Biochemist: What surface does this nanobody cover on its target, a DUF4440 domain-containing protein from Alphaproteobacteria?

Structural biologist: A helix, the neighbouring strands and several loops. The structures and binding effects are all model predictions, so experiments might disagree.

Biochemist: The target sequence is: MKRAFRSASLAALFTLCAASLPALASEQDWSADQQAIADLLSNGPMGIETDFEAWASEYHDDWTVWFAGQAEPRAKIPHMQLVRDYIDGGARVVSYEAEFADIAVLGDTALARFNATEALMEADGTPRTVRYAGTDYLVRVDGAWKVRATTVAFLPEDAEE

The starting nanobody is: QVKLEESGGGLVQAGGSLRLSCAASGRTSSVYAMGWFRQTPGKERELVAAIYLKTGYTHYADSVKGRFTISRDNAKSTVYLQMNSLKPEDTAVYYCAAYTYGPYIIYWGPGTQVTVSS

The predicted pose of the binder on its target:
Amino acid sequence: MKRAFRSASLAALFTLCAASLPALASEQDWSADQQAIADLLSNGPMGIETDFEAWASEYHDDWTVWFAGQAEPRAKIPHMQLVRDYIDGGARVVSYEAEFADIAVLGDTALARFNATEALMEADGTPRTVRYAGTDYLVRVDGAWKVRATTVAFLPEDAEE
Amino acid sequence: QVKLEESGGGLVQAGGSLRLSCAASGRTSSVYAMGWFRQTPGKERELVAAIYLKTGYTHYADSVKGRFTISRDNAKSTVYLQMNSLKPEDTAVYYCAAYTYGPYIIYWGPGTQVTVSS
Repeated sequence: MKRAFRSASLAALFTLCAASLPALASEQDWSADQQAIADLLSNGPMGIETDFEAWASEYHDDWTVWFAGQAEPRAKIPHMQLVRDYIDGGARVVSYEAEFADIAVLGDTALARFNATEALMEADGTPRTVRYAGTDYLVRVDGAWKVRATTVAFLPEDAEE
Repeated sequence: QVKLEESGGGLVQAGGSLRLSCAASGRTSSVYAMGWFRQTPGKERELVAAIYLKTGYTHYADSVKGRFTISRDNAKSTVYLQMNSLKPEDTAVYYCAAYTYGPYIIYWGPGTQVTVSS
């Protein structure tokens, strides 16, 4: 199981010494809003087996997701039902890592672009890795960021470079 | 792309049986599981049964356990749903589904109507 600590391995490392900036990541000059968005998105689907509703609440009621190549986006409720069915069928999310390419904030809206890797265990015991580029459009609702729309482009399974 | 074609739907009396078939064509090498969903007007599609093509592992909705059986013929890229002891509540459009990226990319057939009369 992993959290922002997996992705960020080392925020403390970034603040400890200017002369020792880690090779893994440079200290980002993220604003408070950029950091809040990065924290929101860093866990992805981790924990959906135990608290599905907490995960789903990160998404705006009118959220849609478009998987590149599909004819149209999928609405929140039908998508969440498909995810629920998948997990209830016995599949598990083993790990999630996101690497942000950028997070652009404009007032109460934002755009986050990232590469993600999901490690899954299928209900039949087969391990599977899903790799994709994701773009999230976010809005601030009552002081909290919510994902309003998502676009996903799956990467080839052999695109590990 | 994966193309799915269902057959075998129709009208049947309660207590009767139907057998649905779904043939997959196109880029089927990425399909690791197939299944059946059903939908009634005004409701979201719901999972009925799924089968993992390599291992044969199956999953059923509680409402159909013991009455429906999903099976596969990998040589024909085809899955079947044997529906026994049908009830009026089983009336729906049944959609074949093919899974290529977990719950994220699912290819759908055009659907076949199943109507169970009392």

Numbering runs sequentially along each chain, with no antibody scheme. Does mutating the nanobody's Pro103 to Glu reduce binding?

Structural biologist: Yes, predicted binding falls sharply. This CDR3 proline rests against target Leu82, Val83 and Tyr86, while the mutant has no reliable placement. That greasy patch probably tolerates a charge poorly.

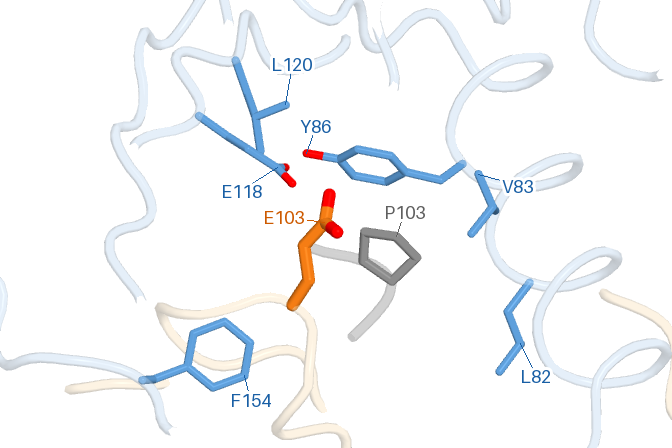
Pro103 to Glu overlaid on the earlier pose near target Leu82, Val83 and Tyr86, with the old side chain gray, the new orange and target residues blue. In every panel, a dashed line is a polar contact in that particular model; the text goes by what most predictions agree on, which may be fewer bonds.

Biochemist: What happens with Tyr32 to Leu, Tyr57 to Asn, Gly102 to Val and Ile105 to Leu?

Structural biologist: Predicted binding deteriorates badly, leaving no dependable pose. Leucine cannot reproduce Tyr32's hydrogen bond from CDR1 to target Glu122, and Ile105's fit against target Phe67, Gln70 and Phe154 may depend on shape. No mutation can be blamed individually.

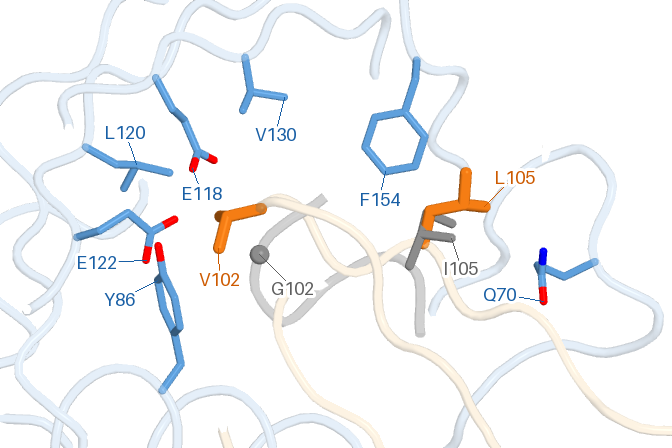
Ile105 to Leu and Gly102 to Val near target Gln70, Tyr86 and Phe154.

Biochemist: Tyr32 to Trp, Gly102 to Asn and Tyr104 to Arg: keep or toss?

Structural biologist: Toss; modelled binding is far worse and the arrangement uncertain. Tyr104 lies against target Phe67, His79 and Phe154 and hydrogen-bonds to Glu118. Arginine may suit those aromatic surroundings poorly, though its companions could also be responsible.

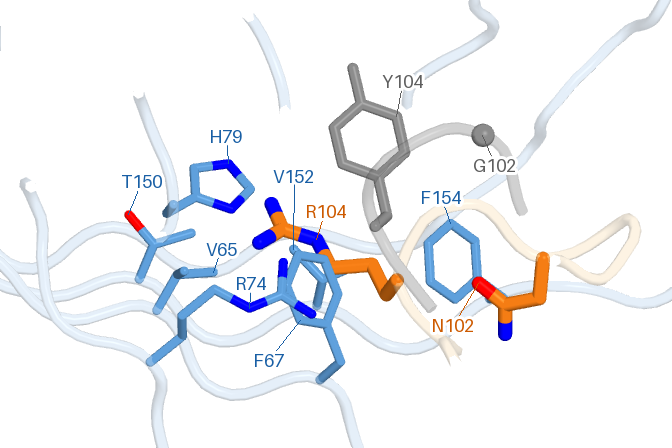
Tyr104 to Arg and Gly102 to Asn overlaid on the earlier pose near target Phe67, Arg74 and Phe154.

Biochemist: Is binding enhanced by Val31 to Thr, Leu53 to Glu, Tyr57 to Leu and Pro103 to Phe?

Structural biologist: No, it is predicted to be greatly diminished, with no convincing complex. Val31 and Leu53 have no stable target contacts, so suspicion falls on losing Pro103's rigid ring or Tyr57's packing against target Ala123 and Asp124.

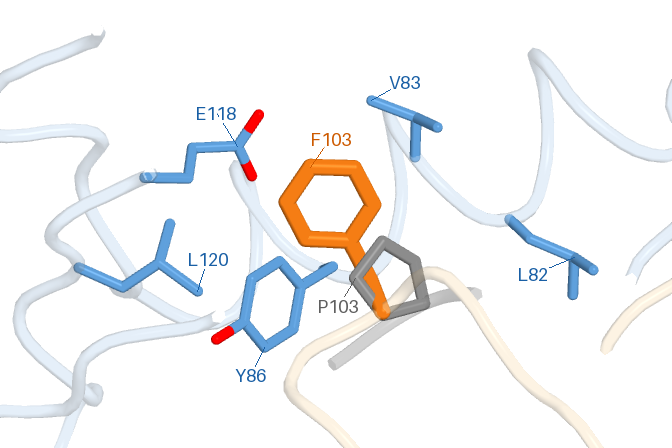
Pro103 to Phe near target Leu82, Val83 and Tyr86.

Biochemist: Any benefit from Tyr32 to His, Tyr52 to Val, Pro103 to Val and Tyr107 to Leu?

Structural biologist: None; they are a large predicted liability, and the pose is unresolved. Besides replacing the proline, this mutant removes CDR2's Tyr52, which covers target Glu122, Ala123 and Asp124. Valine is much shorter and cannot supply its hydrogen bond to Glu122.

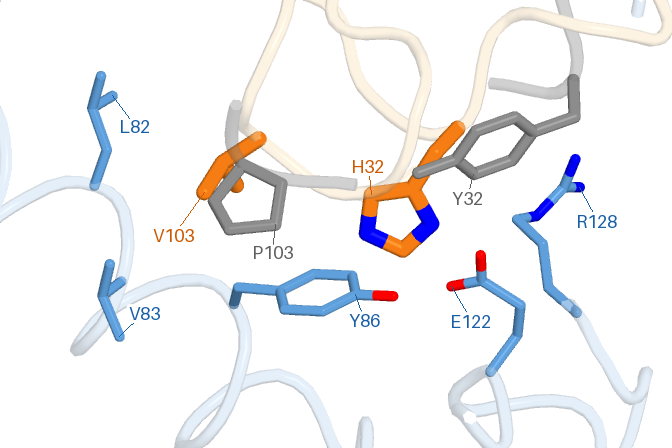
Pro103 to Val and Tyr32 to His near target Leu82, Tyr86, Glu122 and Arg128.

Biochemist: Does Tyr104 to Trp reduce binding?

Structural biologist: Yes, in the prediction. Tryptophan still hydrogen-bonds to target Glu118 but trades His79 for Val83. Neighbouring Pro103 loses target Arg74, Leu82 and Val83, suggesting that the bigger ring shifts the loop.

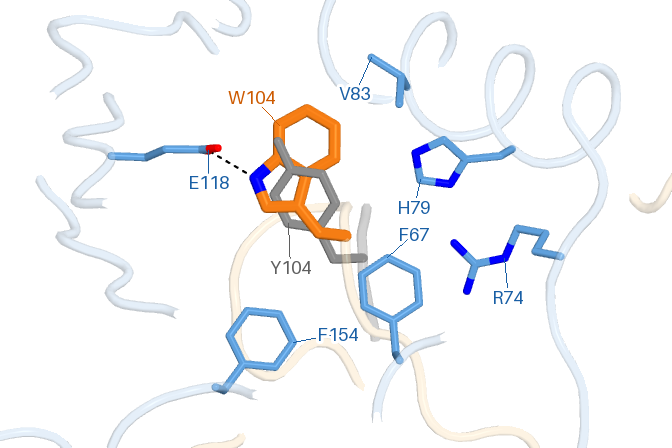
Tyr104 to Trp among target Phe67, His79, Val83 and Glu118.

Biochemist: What happens with Tyr104 to Phe?

Structural biologist: Predicted binding deteriorates. The ring keeps target Phe67 and His79 but loses Phe154 and the Glu118 hydrogen bond, while framework Trp108 leaves target Leu82. Tyrosine's hydroxyl appears to anchor the ring.

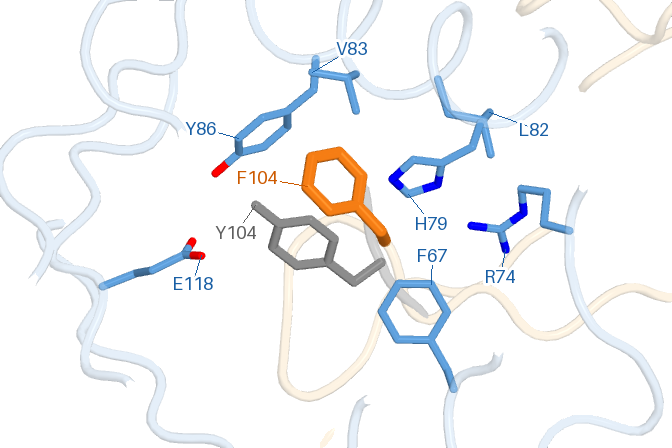
Tyr104 to Phe near target Phe67, His79 and Glu118.

Biochemist: Tyr107 to Ser: keep or toss?

Structural biologist: Keep; computed binding improves, making this the current lead. The CDR3 tyrosine only grazes target Gln70 and serine makes no lasting contact, so the contacts don't explain the gain.

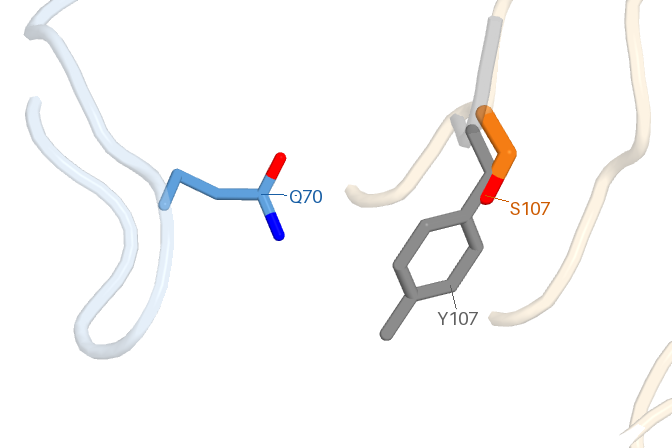
Tyr107 to Ser near target Gln70.

Biochemist: Is binding enhanced by Tyr101 to Arg?

Structural biologist: No, predicted binding is far below the current lead's. Tyr101 in CDR3 leans on target Phe154, and with arginine no pose is trustworthy. Losing that aromatic packing may be costly in this background.

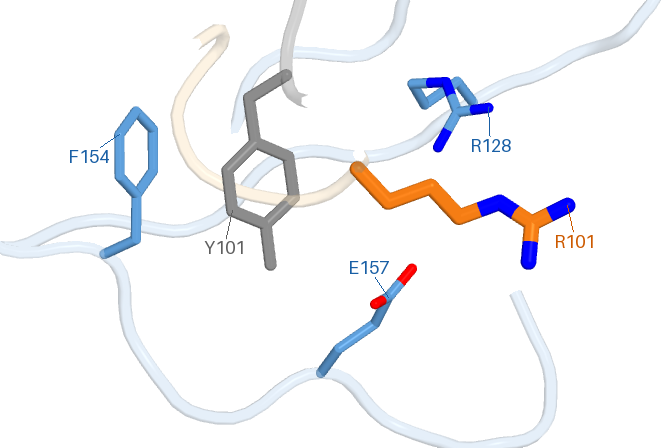
Tyr101 to Arg overlaid on the earlier pose near target Arg128, Phe154 and Glu157.

Biochemist: Any benefit from Tyr32 to His, Thr100 to Glu, Tyr101 to Arg and Ser107 back to Tyr?

Structural biologist: Yes, a predicted benefit, and this becomes the current lead. Arg101 now lies along target Val130 and Phe154, hydrogen-bonds to Leu155's backbone and forms a salt bridge with Glu157. His32 hydrogen-bonds to target Arg128 instead of Glu122, although Pro103 loses target Arg74, Leu82 and Val83. Glu100 makes no sustained contact, and Tyr107 brushes target Gln70. Since arginine alone fares badly, it seems to depend on its companions.

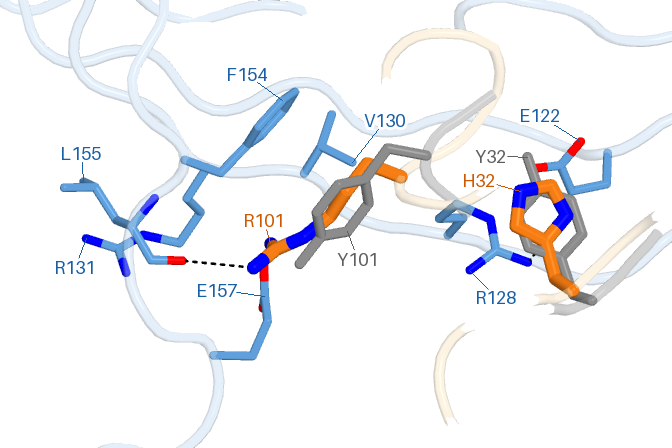
Tyr101 to Arg and Tyr32 to His near target Arg128, Phe154, Leu155 and Glu157.

Biochemist: Do Arg101 to Val, Pro103 to Asp and Tyr104 to Val reduce binding?

Structural biologist: Yes, drastically in the model, which cannot place the mutant reliably. Valines can supply neither the salt bridge to target Glu157 nor the hydrogen bond to Glu118, and aspartate puts a charge where proline meets target Tyr86.

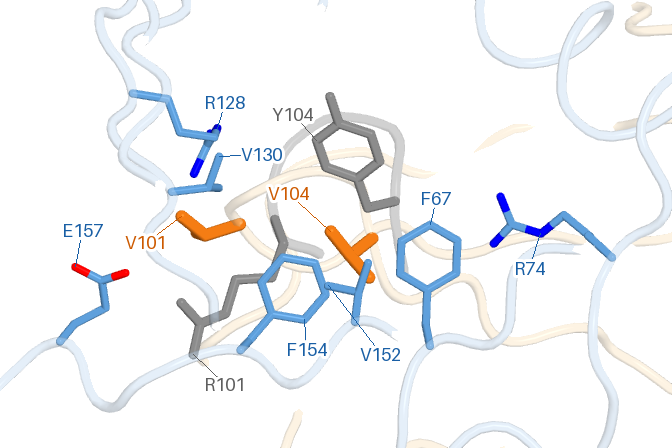
Arg101 to Val and Tyr104 to Val overlaid on the earlier pose near target Phe67, Phe154 and Glu157.

Biochemist: What happens with Ser30 to Gly, Ala33 to Ile and Ile106 to Val?

Structural biologist: Predicted binding improves, so all three join the current lead. Ile33 reaches from CDR1 to target Tyr86, which alanine does not. Val106 preserves the packing on target Leu82, and position 30 stays off the interface. The added hydrophobic contact plausibly helps, but isn't tested alone.

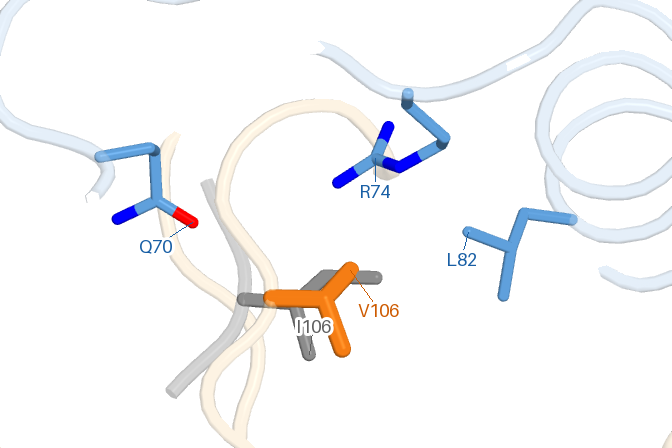
Ile106 to Val near target Gln70, Arg74 and Leu82.

Biochemist: Thr55 to Lys: keep or toss?

Structural biologist: Either; predicted binding is about level, so threonine stays. Both pack against target Asp124 from CDR2 and hydrogen-bond to it, lysine to its backbone. No salt bridge appears despite the opposite charges.

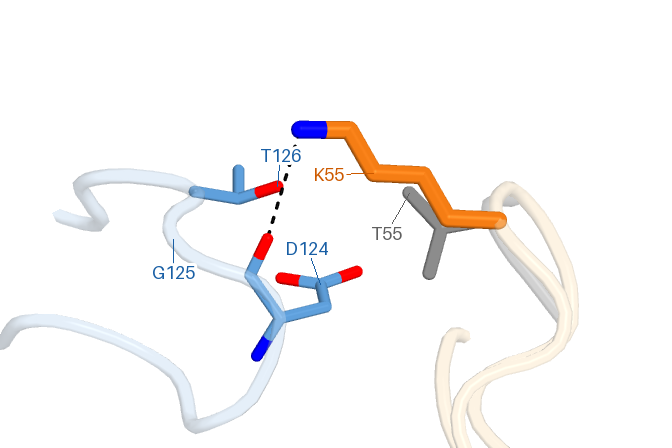
Thr55 to Lys near target Asp124, Gly125 and Thr126.

Biochemist: Is binding enhanced by Ile33 to Tyr, Tyr57 to Ile and Tyr104 to His?

Structural biologist: No, it is heavily diminished in the prediction. Tyr33 hardly reaches target Tyr86, and Ile57 loses target Ala123 and a hydrogen bond to Gly89's backbone. His104 keeps the Glu118 hydrogen bond but gives up target His79 and Val130. Thinner packing overall is the likely cause.

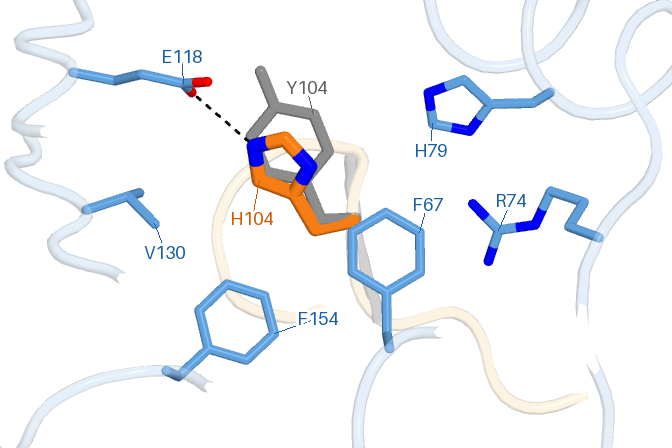
Tyr104 to His among target Phe67, His79, Glu118 and Val130.

Biochemist: Any benefit from Thr55 to Glu, Tyr99 to Trp, Gly102 to Leu and Ile105 to Phe?

Structural biologist: None; the predicted penalty is large, with no credible pose. Glu55 could repel target Asp124, while the other mutations enlarge CDR3. Gly102 skims target Tyr86, Leu120 and Val130, so there may be little room for a side chain.

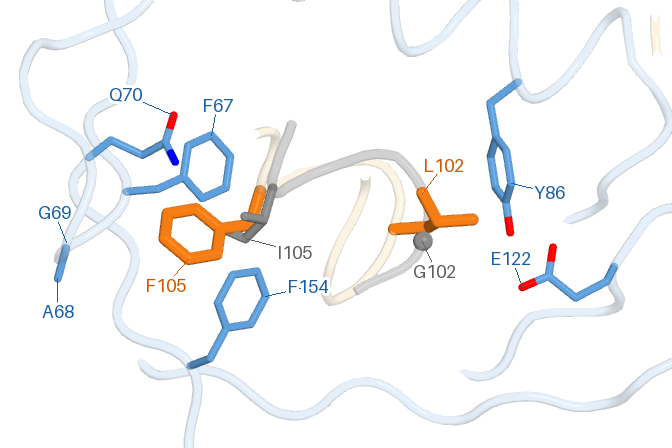
Ile105 to Phe and Gly102 to Leu near target Phe67, Gln70, Tyr86 and Phe154.

Biochemist: Do His32 to Asn, Arg101 to Tyr and Pro103 to Phe reduce binding?

Structural biologist: Yes, predicted binding drops steeply. Tyr101 packs on target Val130 and Phe154 but forfeits the Glu157 salt bridge and Leu155 hydrogen bond. Asn32 hydrogen-bonds to target Glu122 rather than Arg128. Phe103 gains target Val83 while Tyr104 loses His79, so the added packing apparently cannot offset the losses.

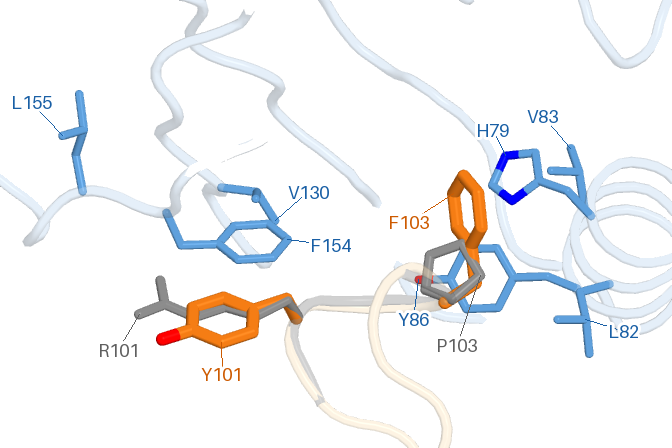
Arg101 to Tyr and Pro103 to Phe near target Val83, Tyr86, Val130 and Phe154.

Biochemist: What happens with Tyr57 to Met, Tyr99 to Phe and Tyr107 to Trp?

Structural biologist: Predicted binding improves, and this becomes the current lead. Met57 keeps target Ala123 and Asp124 without the Gly89 hydrogen bond. Phe99 settles against target Leu82, which tyrosine only grazes, and Trp107 brushes target Gly69 and Gln70. Arg101 also gains target Val130, and Val106's backbone hydrogen-bonds to target Gln70. A snugger CDR3 may explain the gain, though no mutation earns sole credit.

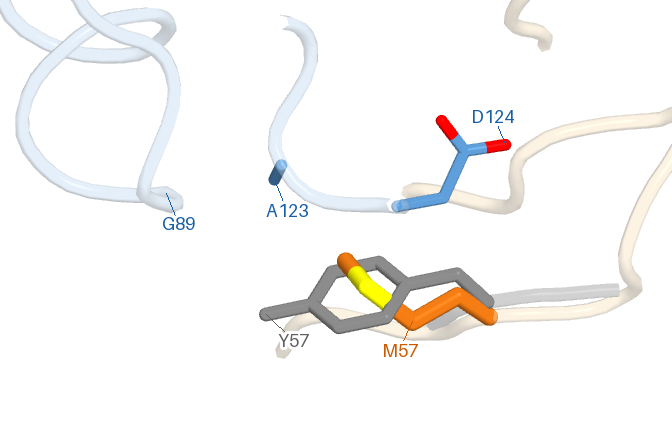
Tyr57 to Met near target Gly89, Ala123 and Asp124.

Biochemist: Which design is best overall?

Structural biologist: That one, with a confidently modelled interface and far better predicted binding than the start. It carries Gly30, His32, Ile33, Met57, Phe99, Glu100, Arg101, Val106 and Trp107.

Its sequence is: QVKLEESGGGLVQAGGSLRLSCAASGRTSGVHIMGWFRQTPGKERELVAAIYLKTGMTHYADSVKGRFTISRDNAKSTVYLQMNSLKPEDTAVYYCAAFERGPYIVWWGPGTQVTVSS

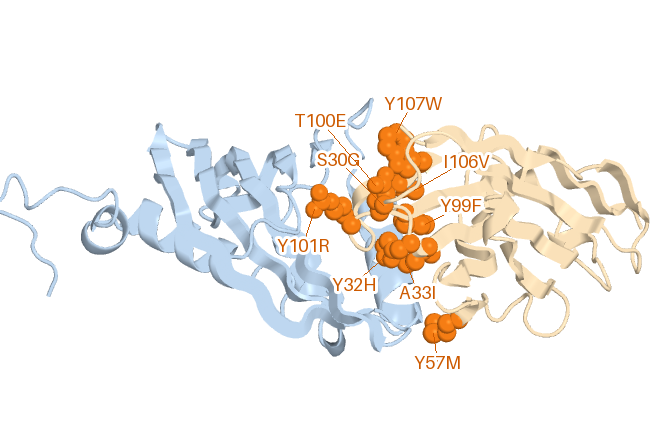
The final complex, with the target pale blue, the nanobody pale orange and side chains that differ from the start as orange spheres.

Biochemist: So what does this target want from a binder?

Structural biologist: The predictions favor a CDR3 with Tyr104, sized to fit among target Phe67, His79 and Phe154 while hydrogen-bonding to Glu118, flanked by rigid Pro103 and hydrophobic Ile105. They favor nonpolar side chains against the target helix: Ile33 at Tyr86, and Phe37, Phe99 and Trp108 at Leu82. Polar partners suit the edges, with Tyr52 at target Glu122, Thr55 at Asp124, His32 at Arg128 and, in the right background, Arg101 at Glu157.

They disfavor an acid at nanobody position 103 and either Phe or Trp at 104. Enlarging Gly102 also looks risky, although that evidence comes only from combined mutations.